# Shaping a nanobody interface against a HicB-like antitoxin

The target is a HicB-like antitoxin domain-containing protein from Enterobacteriaceae.

Target sequence: MRYPVTLTPAPEGGYMVSFVDIPEALTQGETVAEAMEAAKDALLTAFDFYFEDNELIPLPSPLNSHDHFIEVPLSVASKVLLLNAFLQSEITQQELPRRIGNPNVVNPK

Starting nanobody, numbered sequentially along the chain: EVQLVESGGRLVRTGGSLRLSCAASGFDLSDYTNGWFRQAPGKEREVVAAIYGKSHLFWHADFVKGRFTISRDNAKNTVYLQMNSLKPEDTAVYYCAALQVKGRRPDDDTADYWGQGTQVTVSS

All structures and outcomes here are computed predictions, untested by experiment.

## The middle of CDR2

What happens if the binder changes H to L at position 56, L to F at 57, F to A at 58 and K to T at 102? H56 lies against target A38 and D41, L57 against target A25, A42, T45, A46 and F49, and F58 against target M16 and L26 to Q28. K102 grazes target E52.

Result: The modelled interface deteriorates, and no reliable binding pose emerges. Three adjacent contact residues change together, so none can be singled out.

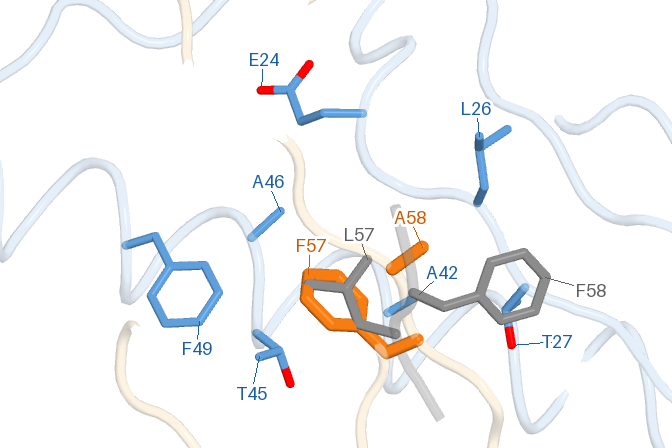
L to F at 57 and F to A at 58 near target L26 and F49, with old side chains gray, new ones orange and target residues blue. Dashes in these pictures mark polar contacts in a single prediction; the text goes by what most predictions agree on, which may be fewer bonds.

What about S to D at position 30, H to G at 56, F to T at 58 and K to S at 102? S30 has no steady contact, whereas H56 hydrogen-bonds through its backbone to target T27 and D41.

Result: The modelled interface deteriorates sharply, leaving the binder's placement uncertain. Glycine may loosen the loop, and threonine offers less packing surface than phenylalanine.

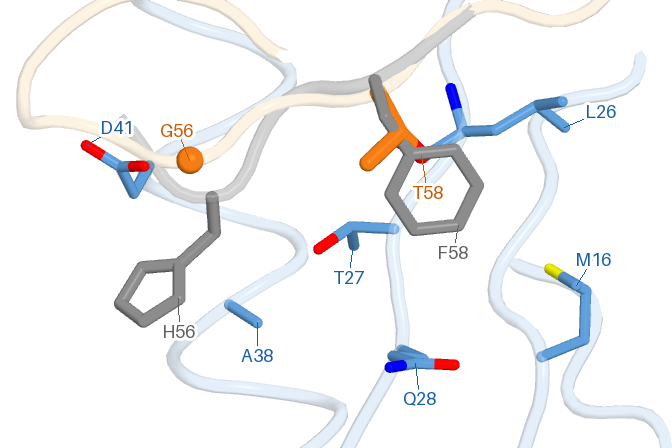
F to T at 58 and H to G at 56, overlaid on the parent's pose near target L26 and D41.

Suppose L to N at position 57 comes with K to Q at 102, G to A at 103 and R to A at 104? L57 covers a largely nonpolar patch, while these CDR3 residues only skim the target.

Result: A large deterioration follows, with no dependable pose. Burying a polar amide in leucine's place is a plausible cost.

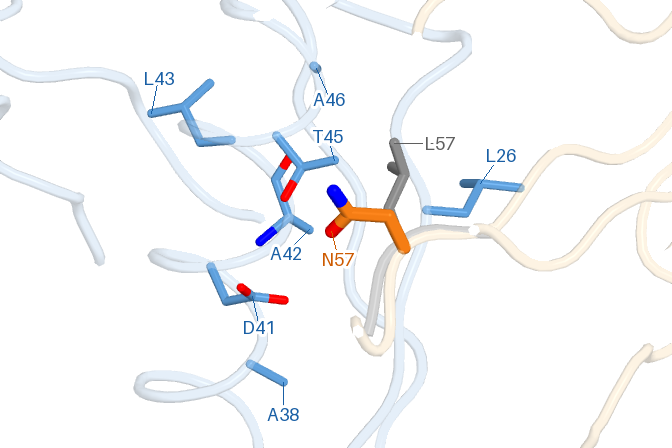
L to N at 57, overlaid on the parent's pose near target A42, T45 and A46.

How does the binder fare with L to V at position 29, H to L at 56, L to M at 57 and F to T at 58? L29 has no steady contact; the others span the target's helix and strand.

Result: The modelled interface deteriorates and the pose is unresolved. Lost polarity at 56 or reduced packing at 58 could contribute.

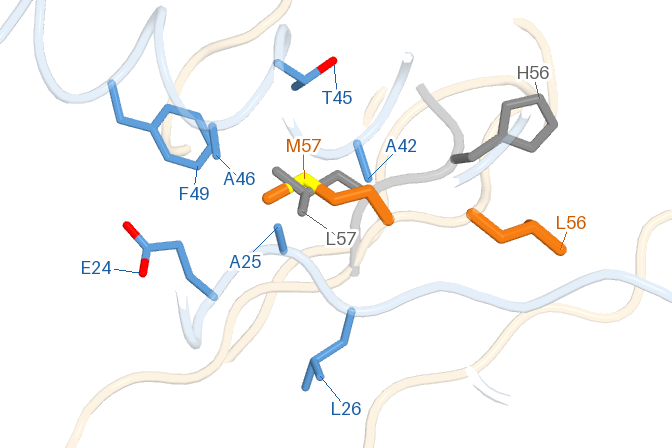
L to M at 57 and H to L at 56 near target A42, T45 and F49.

What follows from N to M at position 34 and H to S at 56? N34 makes no steady contact, and H56 rests on target A38 and D41.

Result: The modelled interface improves, and this variant becomes the parent. S56 keeps the backbone bonds and adds hydrogen bonds to target T27, D41 and the backbone of A38. Its small hydroxyl seems to suit this polar site, though M34, still without steady contact, may help indirectly. Binder R104 gains a salt bridge to target E24, while F58 loses target Q28.

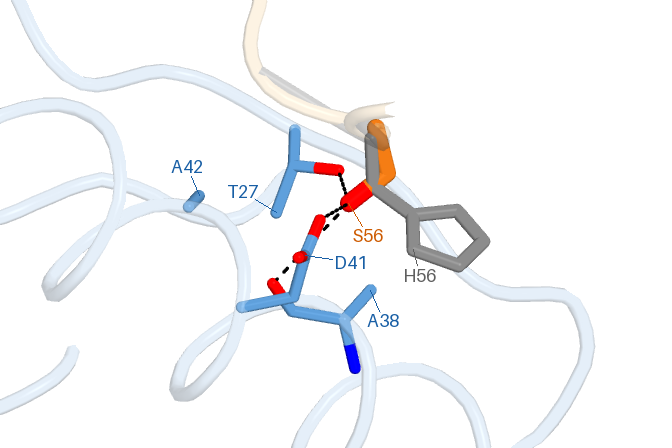
H to S at 56 among target T27, A38, D41 and A42.

## CDR2 and CDR3 along the target helix

What of L to F at position 57 with W to N at 59? L57 sits against the helix, and W59 brushes target E24.

Result: The modelled interface deteriorates badly, with no trustworthy pose. A rigid ring may crowd the helix, although removing tryptophan could also matter.

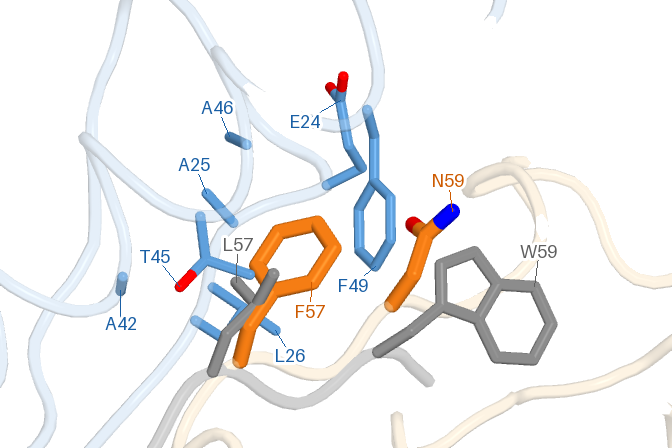
L to F at 57 and W to N at 59 near target E24, A42 and F49.

And L to Y at position 57 with F to R at 58? L57 meets target alanines and F49, while F58 covers target M16, L26 and T27.

Result: The deterioration is again large, and placement is uncertain. Both replacements bring long, polar-tipped side chains to sites that probably prefer compact hydrocarbon.

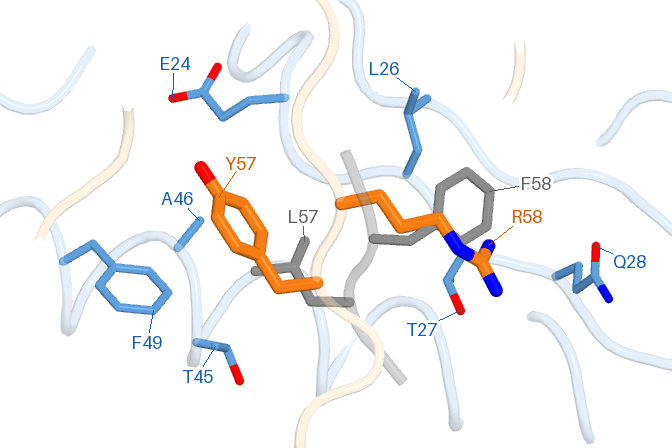
L to Y at 57 and F to R at 58 near target L26, Q28 and F49.

Where do L to V at position 57 and R to N at 104 lead? Both old residues touch target F49. R104 also contacts target Y50 and forms salt bridges with E24, D53 and E55.

Result: The modelled interface deteriorates steeply, without a settled pose. Valine has less reach, and neutral asparagine cannot replace salt bridges.

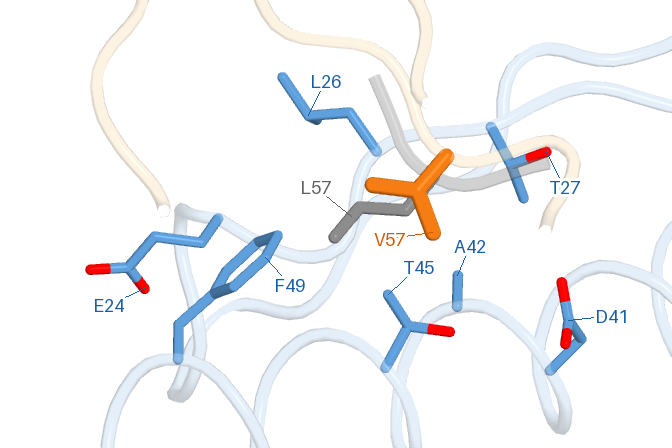
L to V at 57 near target A42, T45 and F49.

What if S to R at position 56 joins F to Y at 58, K to T at 102 and G to Y at 103? S56 bonds to target T27 and D41, F58 covers target L26, G103 grazes target F49, and K102 now lacks steady contact.

Result: No clear pose survives as the modelled interface deteriorates greatly. Arginine may overfill serine's site, though either tyrosine could add crowding.

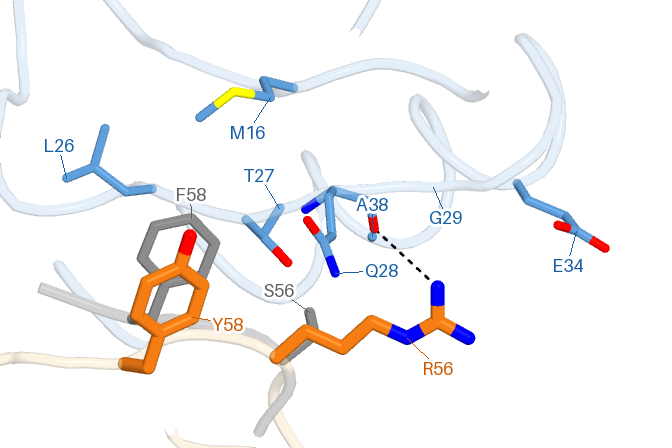
S to R at 56 and F to Y at 58 near target M16, T27 and A38.

How about L to N at position 57 with R to A at 104? These residues meet the target's nonpolar patch and acidic cluster, respectively.

Result: The modelled interface deteriorates severely, and the pose is undetermined. Hydrophobic packing and charge pairing probably suffer together.

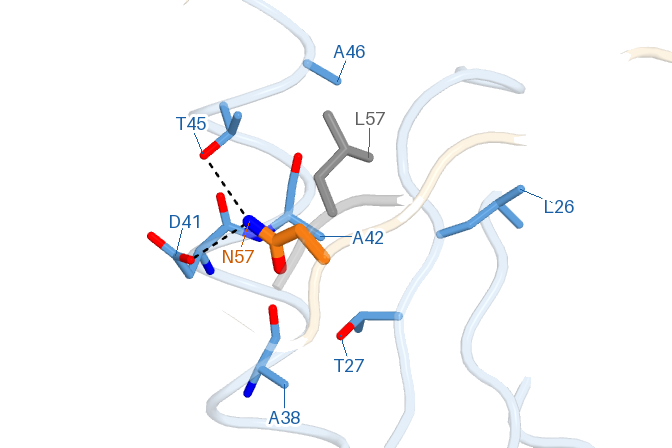
L to N at 57 near target L26, A42 and T45.

What comes of W to Y at position 59 and G to V at 103? W59 only brushes target E24, as G103 does target F49.

Result: The modelled interface holds about level, and the parent stays. Y59 has no steady contact, and V103 still just reaches target F49. Binder S56 and F58 gain packing while H60 loses target L26 and R104 loses target Y50, shifts that may offset each other.

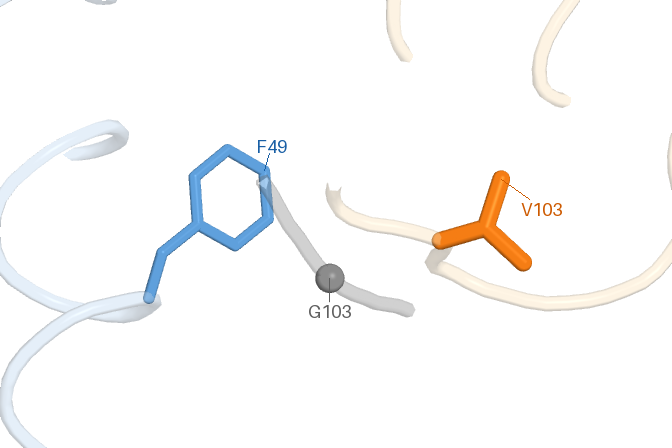
G to V at 103 beside target F49.

What if W to Y at position 59 is paired instead with L to V at 57, where leucine lies against the helix?

Result: The modelled interface deteriorates sharply, with no credible pose. Since Y59 is tolerated in the previous variant, valine is the likelier cause, perhaps because it is shorter and branches nearer the backbone.

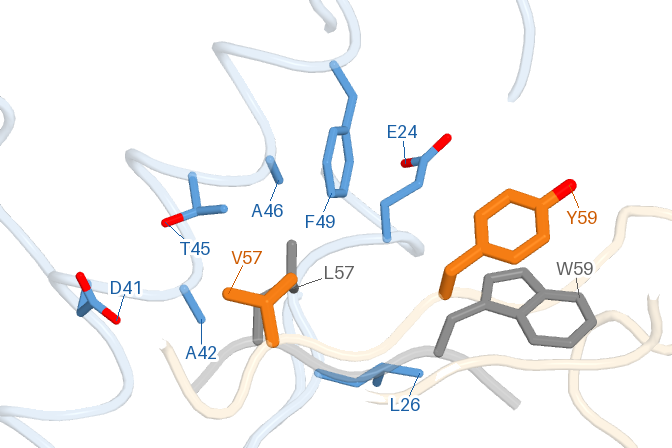
L to V at 57 and W to Y at 59 near target E24, T45 and F49.

## The strand edge and neighbouring loops

What do D to T at position 28, K to R at 54, F to L at 58 and K to T at 102 bring? Only F58 has steady contacts, covering target M16, L26 and T27 and pairing backbones with L26.

Result: The modelled interface improves greatly, and all four changes pass into the new parent. L58 keeps the backbone bond and touches target L26, T27 and Q28. Framework residues T69 and Q82 now reach target Q28 and E12, respectively. Meanwhile L57 loses target A46, binder H60 loses target L26, and R104 loses its hydrogen bond to target Y50. The smaller leucine may let the framework approach, but its share of the gain is not isolated.

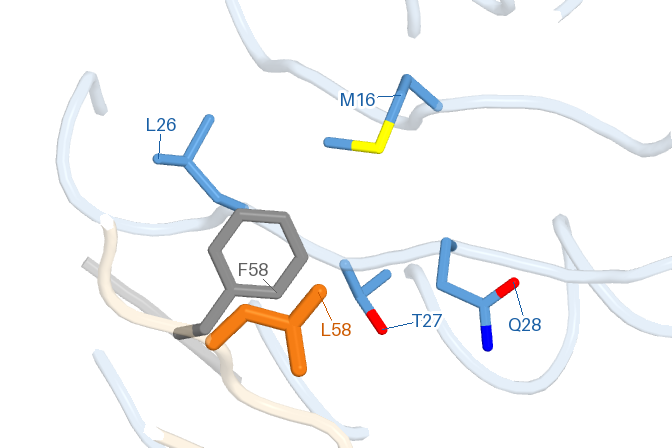
F to L at 58 beside target M16, L26, T27 and Q28.

What happens with Y to M at position 52, L to M at 57, L to W at 58 and R to Y at 104? Y52, L57 and R104 all touch target F49, while L58 lines the strand.

Result: A large deterioration leaves the pose unresolved. Lost salt bridges at 104 and bulk at 58 are both plausible causes.

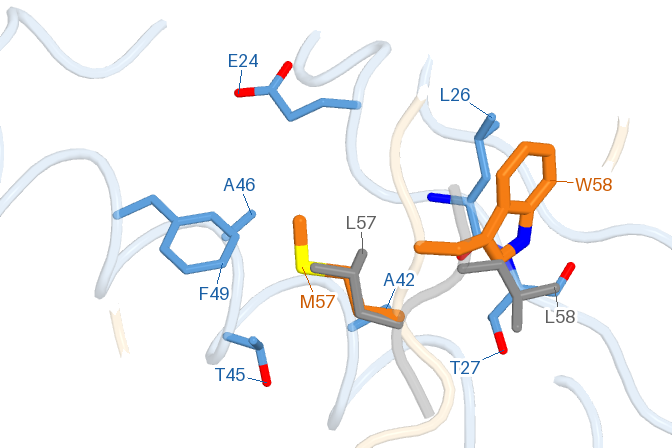
L to M at 57 and L to W at 58 near target L26, T27 and F49.

How do S to N at position 30, S to L at 56, L to M at 57 and L to G at 99 play out? S30 and L99 lack steady contacts; S56 bonds to target D41, and L57 adjoins target A42.

Result: The modelled interface deteriorates heavily, without reliable placement. Leucine cannot supply serine's side-chain hydrogen bond, and glycine might destabilize CDR3.

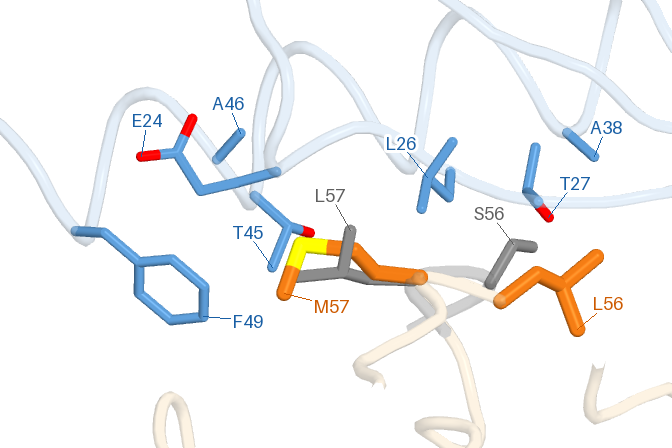
L to M at 57 and S to L at 56 near target T27, A38 and F49.

What about G to R at position 53, R to G at 54, L to M at 57 and Q to N at 100? Only L57 steadily touches the target, at A25, A42, T45 and F49.

Result: The modelled interface is essentially unchanged, so the parent is kept. M57 retains those contacts and adds target E24 and A46, while the other three gain none. Flexible, nonpolar methionine appears acceptable, suggesting that earlier variants carrying it suffer mainly from their other changes.

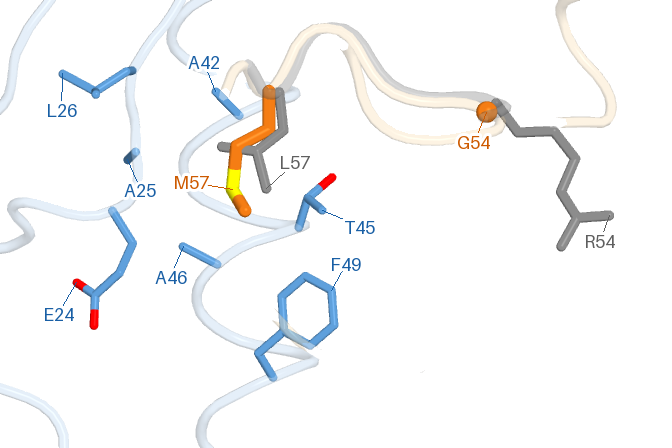
L to M at 57 and R to G at 54, with target E24, A46 and F49.

Suppose S to H at position 56 accompanies L to M at 57, G to W at 103 and R to K at 104? S56 bonds to target D41, L57 and G103 border target F49, and R104 engages the acidic cluster.

Result: The modelled interface deteriorates sharply, and no firm pose emerges. Histidine gives up the small hydroxyl, tryptophan may crowd CDR3, and lysine may bridge several acids less readily than arginine.

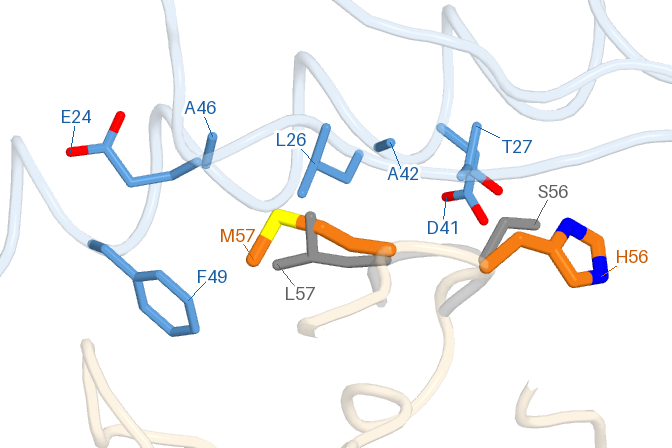
L to M at 57 and S to H at 56 near target T27, D41 and F49.

## The whole interface

The best design comes from the thirteenth variant, with T28, M34, R54, S56, L58 and T102 replacing the starting residues. Its modelled interface is greatly improved over the start, and is predicted with moderate confidence.

Final sequence: EVQLVESGGRLVRTGGSLRLSCAASGFTLSDYTMGWFRQAPGKEREVVAAIYGRSSLLWHADFVKGRFTISRDNAKNTVYLQMNSLKPEDTAVYYCAALQVTGRRPDDDTADYWGQGTQVTVSS

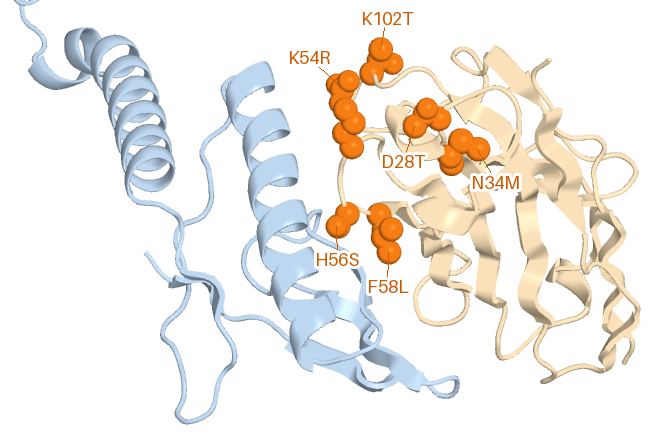
The final complex, with the target pale blue, the binder pale orange and changed side chains as orange spheres.

The predictions favor a compact CDR2 core. Binder S55 and S56 offer small hydroxyls to target D41, with S55 also bonding to target T45. Position 57 suits leucine or methionine against the target's nonpolar patch, and leucine at 58 pairs its backbone with target L26. Around this core, binder Y52 meets target F49, R104 bridges target E24, D53 and E55, and framework T69, Q82 and N84 extend the contact to target M16, Q28 and E12.

Although every variant combines changes, the predictions consistently disfavor those with aromatic, polar or short branched residues at 57, with glycine, leucine or arginine at 56, or without arginine at 104.